A minibinder against a Planctomycetia HPr family phosphocarrier protein

The starting design was a 66-residue minibinder that laid its strands and a long loop against a largely helical face of the target, an HPr family phosphocarrier protein from Planctomycetia.

Target sequence: MELTPLQRKVLVANPNGLHLRPSAAFAELAARFESNVSVRFNDRAVNGKSIWDLISLAAMPGVELILEADGPDASEALEALAELLAHVPSDGESGR

Starting design: SNYRREPMTKDEIRERYGEILARTADPDEVAVDEDGRPYFIIDDEDEDYYRVLNADAKKIETVPKQ

The binder's Phe40, Ile42 and Leu53 gathered around target Leu20, while its Leu21, Leu53, Ala55 and Lys58 lay against target Trp52. In the loop, binder Thr24 made a main-chain hydrogen bond with target Leu20. Salt bridges joined binder Glu29 to target Arg21 and binder Arg51 to target Glu28.

All structures and changes in binding described here were computed, and none was checked by experiment. Each candidate was made from the parent sequence, meaning the best design up to that point. Residues belong to the binder unless assigned to the target.

1. Given glutamate in place of Asp44, the model expected essentially unaltered binding. The aspartate had no lasting contact, whereas the longer glutamate reached target Arg21 to form a salt bridge. An exposed ion pair may barely repay the cost of displacing water, and the parent sequence was kept.

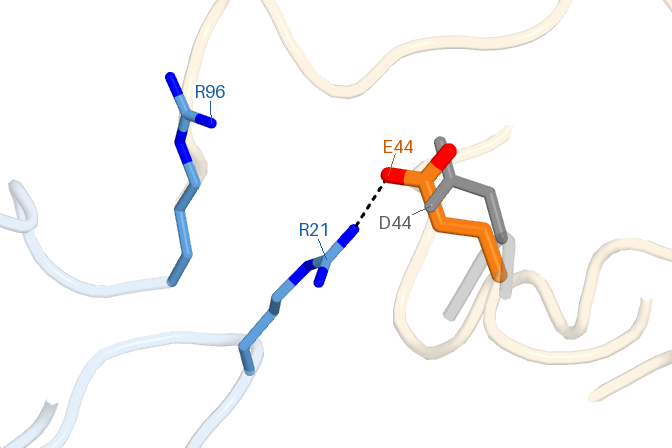
Glutamate in place of Asp44 near target Arg21 and Arg96, with the old side chain gray, the new one orange and target residues blue. In every panel, a dashed line is a polar contact in that particular model; a bond that most other predictions lack is treated as absent in the text.

2. With aspartate in place of Glu29, lysine in place of Ile41 and glutamine in place of Arg51, affinity was estimated to be far below that of the parent sequence. The candidate could not be placed reliably and was dropped. Shortening the partner of target Arg21 and neutralizing that of target Glu28 may have undone both bridges, while the lysine brought a like charge near target Arg21.

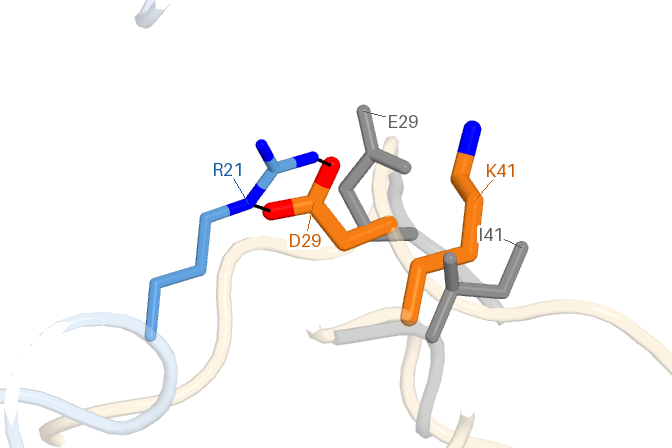
Aspartate in place of Glu29 and lysine in place of Ile41, near target Arg21.

3. For leucine in place of Arg23, methionine in place of Glu45 and aspartate in place of Lys58, predicted binding moved downward. No dependable arrangement emerged, and the set was discarded. Only Lys58 had made substantial contact, against target Trp52, and a short carboxylate would probably cover that ring poorly, although this was not tested alone.

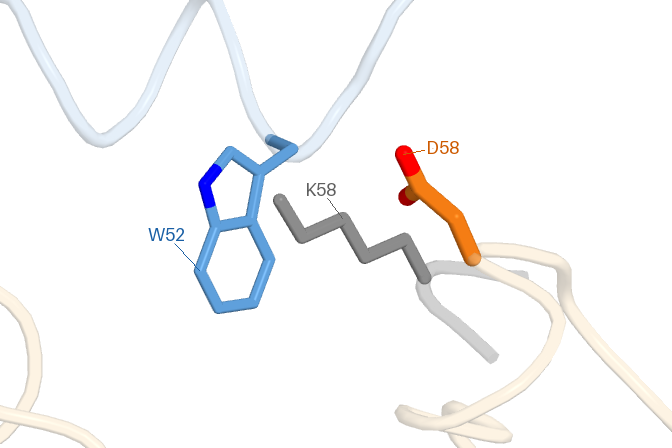
Aspartate in place of Lys58 beside target Trp52, overlaid on the parent's pose.

4. What valine in place of Ala55 did, basically, was leave predicted binding as it was. Both side chains rested on target Trp52, and the extra methyl groups found no new partner. Alanine stayed.

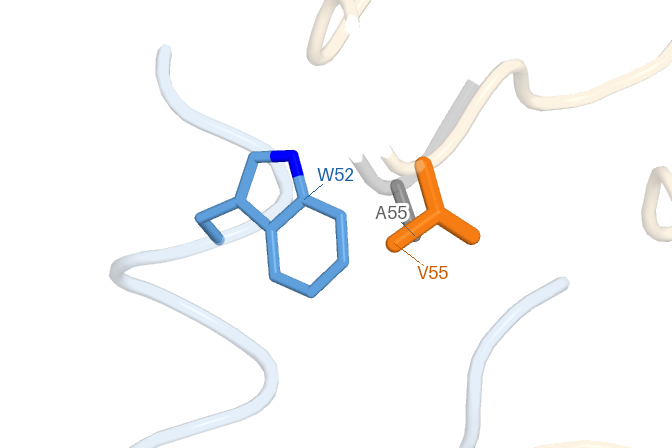
Valine in place of Ala55, beside target Trp52.

5. Given leucine in place of Thr24, the model expected diminished binding. Leucine still met target His19 and added target Ile55, but the main-chain hydrogen bond to target Leu20 disappeared, as did the contact of Ile20 with target Ser56. The larger side chain probably pushed the loop out of position, and threonine was retained.

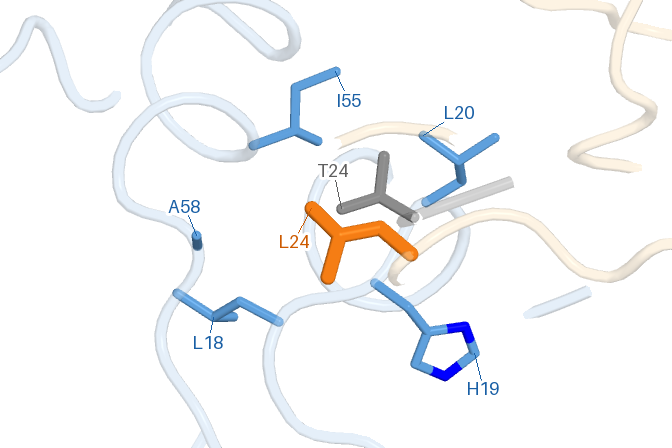
Leucine in place of Thr24, among target His19, Leu20 and Ile55.

6. The candidate with alanine in place of Leu53 had an estimated affinity far lower than that of the parent sequence. Leucine had spanned target Leu20 and Trp52, and without it the model found no convincing complex. A lone methyl presumably left a hole in the hydrophobic center of the interface. The substitution was rejected.

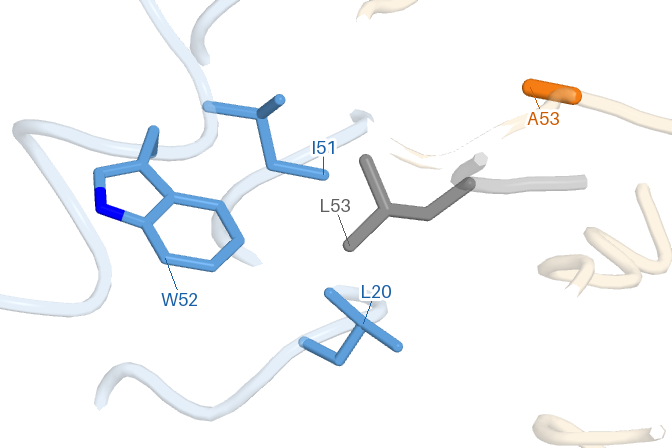
Alanine in place of Leu53 near target Leu20, Ile51 and Trp52, overlaid on the parent's pose.

7. With aspartate in place of Ile20, computed binding moved in neither direction to speak of. Aspartate kept the contact with target Ser56 and added target Ile55, while Leu21 reached target Leu20 and Arg23 hydrogen-bonded to the backbone of target Ile55. The cost of partly burying a charge may have offset these additions, and the parent sequence stood.

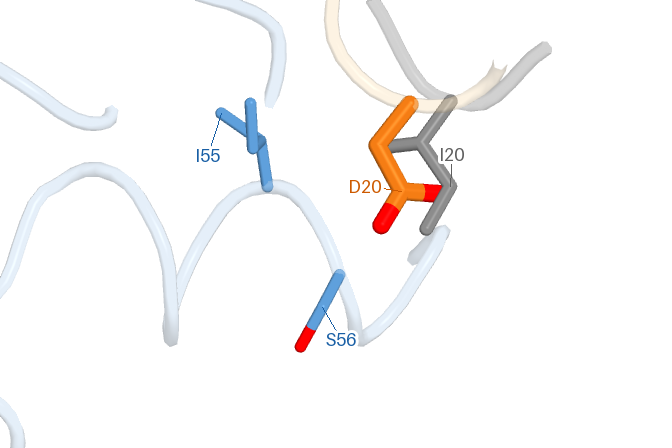
Aspartate in place of Ile20, beside target Ile55 and Ser56.

8. What phenylalanine in place of Leu53 did was boost predicted binding. The ring preserved leucine's contacts with target Leu20 and Trp52 and extended to target Ile51. Taken with the alanine result, this suggested a hydrophobic hollow that leucine had only partly filled. This candidate became the parent sequence.

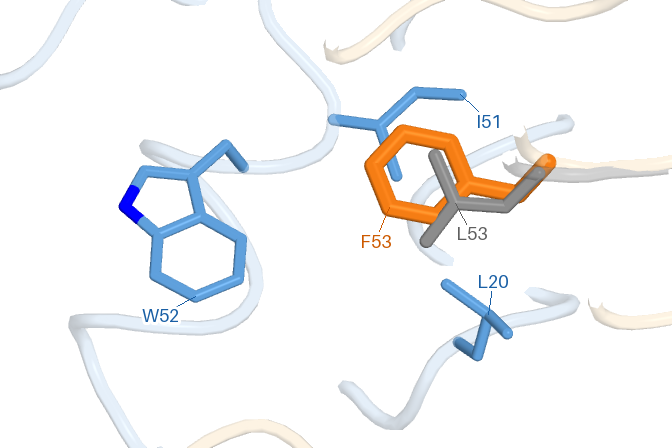
Phenylalanine in place of Leu53, among target Leu20, Ile51 and Trp52.

9. Given lysine in place of both Leu21 and Arg23, and leucine in place of Ile42, the model expected greatly diminished binding. Leu21 had lain against target Trp52, and Ile42 against target Leu20 and Ala24. A charge beside the indole or a reshaped strand residue could have spoiled that packing, but the new complex was too uncertain to tell. None was kept.

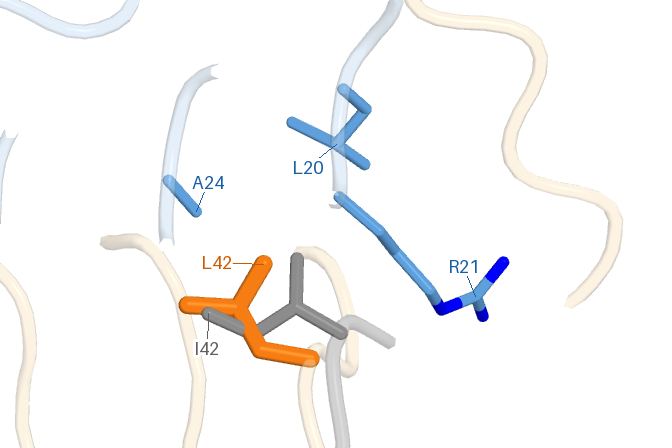
Leucine in place of Ile42, near target Leu20, Arg21 and Ala24.

10. With valine in place of both Ile20 and Leu21, threonine in place of Ala25 and asparagine in place of Glu29, estimated affinity was close to that of the parent sequence, which was retained. Thr25 settled against target Leu20, Arg23 gained a backbone hydrogen bond to target His19, and Val21 still met target Trp52. Against that, Val20 held target Ile55 but lost target Ser56, Phe40 left target Leu20, and the bridge to target Arg21 vanished. Gains and losses apparently canceled.

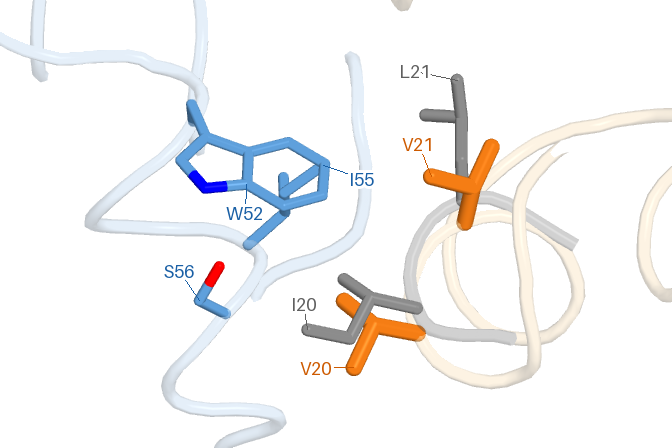
Valines in place of Ile20 and Leu21, near target Trp52, Ile55 and Ser56.

11. For valine in place of Ile20, isoleucine in place of Thr24, glutamine in place of Glu45 and leucine in place of Arg51, the predicted direction of binding was steeply downward. The candidate had no trustworthy placement and was set aside. Leucine could not replace the salt bridge to target Glu28, and isoleucine may have crowded the main-chain bond to target Leu20.

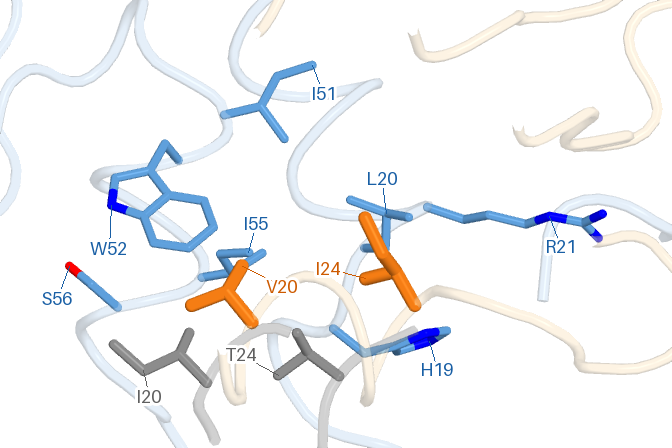
Isoleucine in place of Thr24 and valine in place of Ile20 near target His19, Leu20 and Ile55, overlaid on the parent's pose.

12. What aspartate in place of Ile41 did was sharply reduce modelled binding. The binder's position became uncertain, yet isoleucine had only grazed target Arg21, so the contacts did not explain the loss. Aspartate suits strands poorly and may have unsettled the one presenting Phe40 and Ile42. Isoleucine stayed.

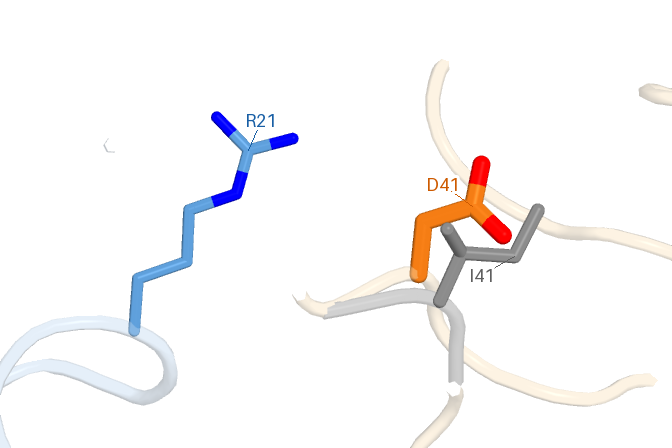
Aspartate in place of Ile41, near target Arg21.

13. Given glutamine in place of Tyr17, alanine in place of Arg51 and threonine in place of Ile60, the model expected much weaker binding and could not settle on a complex. Tyr17 had made no lasting contact, but Arg51 had paired with target Glu28, and Ile60 had leaned on target Glu28 and Ile51. Stripping that flank was a plausible cause, and the parent sequence was unchanged.

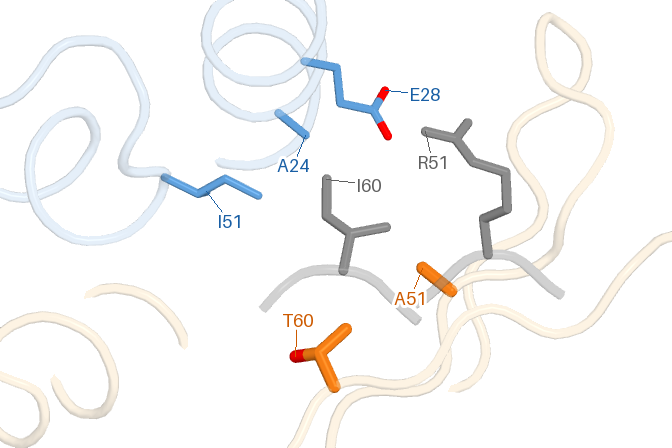
Threonine in place of Ile60 and alanine in place of Arg51 near target Ala24, Glu28 and Ile51, overlaid on the parent's pose.

14. With proline in place of Arg23 and valine in place of both Thr24 and Ile42, affinity was estimated to be higher than that of the parent sequence. Arginine had merely brushed target Ala58, whereas the backbone of Pro23 hydrogen-bonded to target His19. Val24, nearly threonine's shape, kept the contacts with target His19 and Ile55 and the main-chain bond to target Leu20. Val42 still met target Leu20 and Ala24, which Leu21 and Ile60, respectively, now reached too. Proline may have steadied the loop, though no substitution was isolated. All three were carried forward.

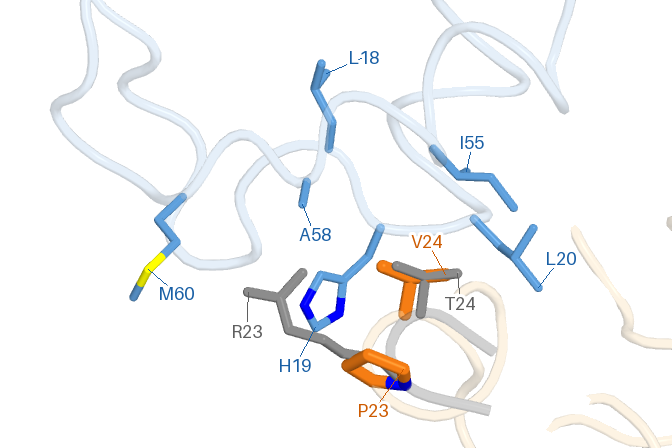
Valine in place of Thr24 and proline in place of Arg23, near target His19, Leu20, Ile55 and Ala58.

15. For phenylalanine in place of Leu21, asparagine in place of Asp44, glutamate in place of Arg51 and alanine in place of Lys58, computed binding fell a long way. No clear binding mode remained, and the set was dropped. Glutamate would be expected to repel target Glu28, alanine offered target Trp52 less surface, and the ring may have crowded target Leu20.

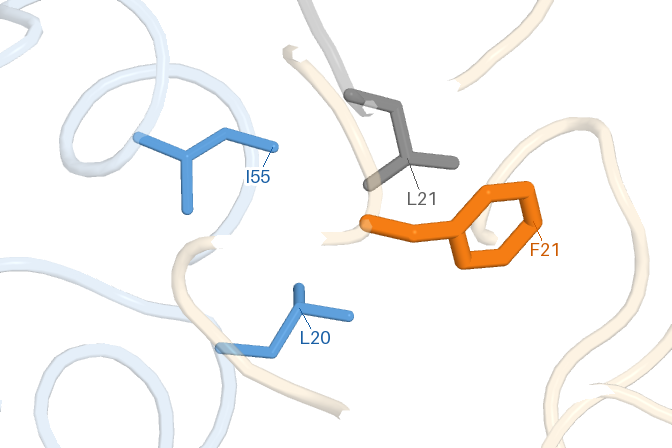
Phenylalanine in place of Leu21 near target Leu20 and Ile55, overlaid on the parent's pose.

16. Together, methionine in place of Ile20, isoleucine in place of Glu29 and arginine in place of Lys58 greatly reduced predicted binding. The geometry was unreliable, and none was adopted. Isoleucine could not bridge to target Arg21, but candidate 10 had tolerated losing that bridge. Disturbed packing on target Trp52, which both Ile20 and Lys58 had touched, may therefore have contributed.

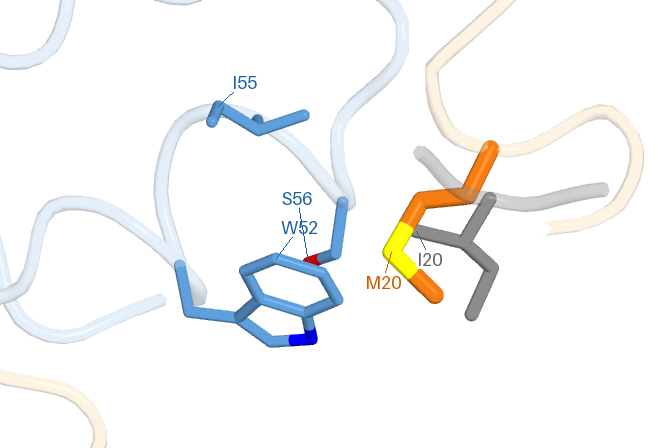
Methionine in place of Ile20, near target Trp52, Ile55 and Ser56.

17. Given isoleucine in place of Val24, glutamine in place of Arg51 and asparagine in place of Ile60, the model expected severely diminished binding. It offered no credible complex, and the parent sequence remained. Possible causes were extra bulk beside target His19, the missing charge opposite target Glu28, and a polar amide where isoleucine had covered target Ala24 and Ile51.

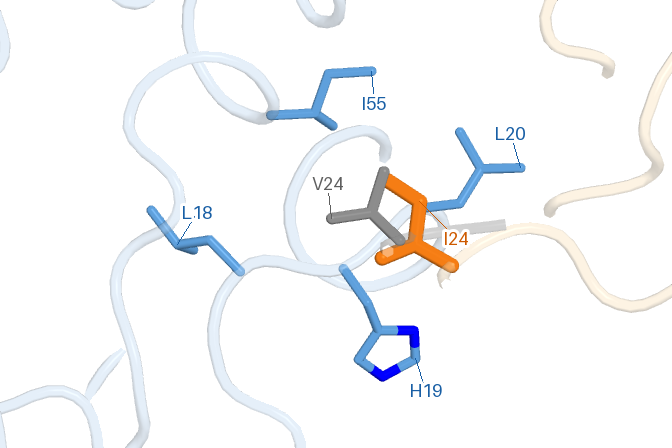
Isoleucine in place of Val24, among target His19, Leu20 and Ile55.

18. With valine in place of both Ile20 and Ala25, tyrosine in place of Asp26 and glutamate in place of Pro27, estimated affinity exceeded that of the parent sequence. Val20 kept target Trp52 and Ile55 and added target Ser56, and Val25 pressed on target Leu20, which alanine had scarcely reached. Tyr26, unlike the aspartate, lay against target His19 and Arg96, and Asp28 now bridged to that arginine. Position 27 still had no regular partner. Leu21 shifted from target Leu20 to target Trp52, while Val42 and Ile60 lost target Ala24. The loop's broader footprint probably outweighed those losses, and the four substitutions were kept as a group.

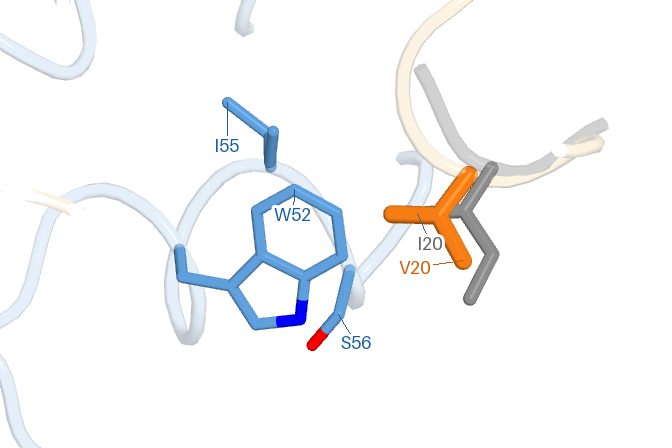
Valine in place of Ile20, near target Trp52, Ile55 and Ser56.

Candidate 18 was the best design overall, with a confidently modelled interface and predicted binding far better than at the start. It carried Val20, Pro23, Val24, Val25, Tyr26, Glu27, Val42 and Phe53.

Final design: SNYRREPMTKDEIRERYGEVLAPVVYEDEVAVDEDGRPYFIVDDEDEDYYRVFNADAKKIETVPKQ

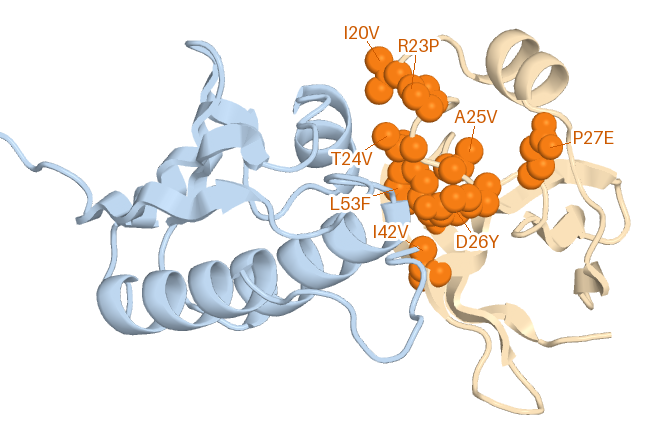
The whole final complex, with the target pale blue, the binder pale orange and the side chains that differ from the start as orange spheres.

The predictions favored a binder that covered target Leu20, Ile51, Trp52 and Ile55 with well-fitted nonpolar surface. Position 53 needed a large hydrophobic side chain, phenylalanine being the best tried, supported by Leu21, Phe40, Val42, Ile60 and the long chain of Lys58. At position 24, compact threonine or valine preserved the main-chain bond to target Leu20, whereas position 20 was more tolerant. Pro23, Val25 and Tyr26 were favored near target His19 and Leu20, though only within groups of substitutions. Around this center, Arg51, Glu29 and Asp28 complemented target Glu28, Arg21 and Arg96, respectively.

The predictions argued against shrinking residue 53, enlarging residue 24 or putting a charge at 41. Every candidate lacking Arg51, Lys58 or Ile60 also fared worse, although none of these was replaced alone. An added contact, such as the salt bridge from position 44, did not by itself ensure better predicted binding.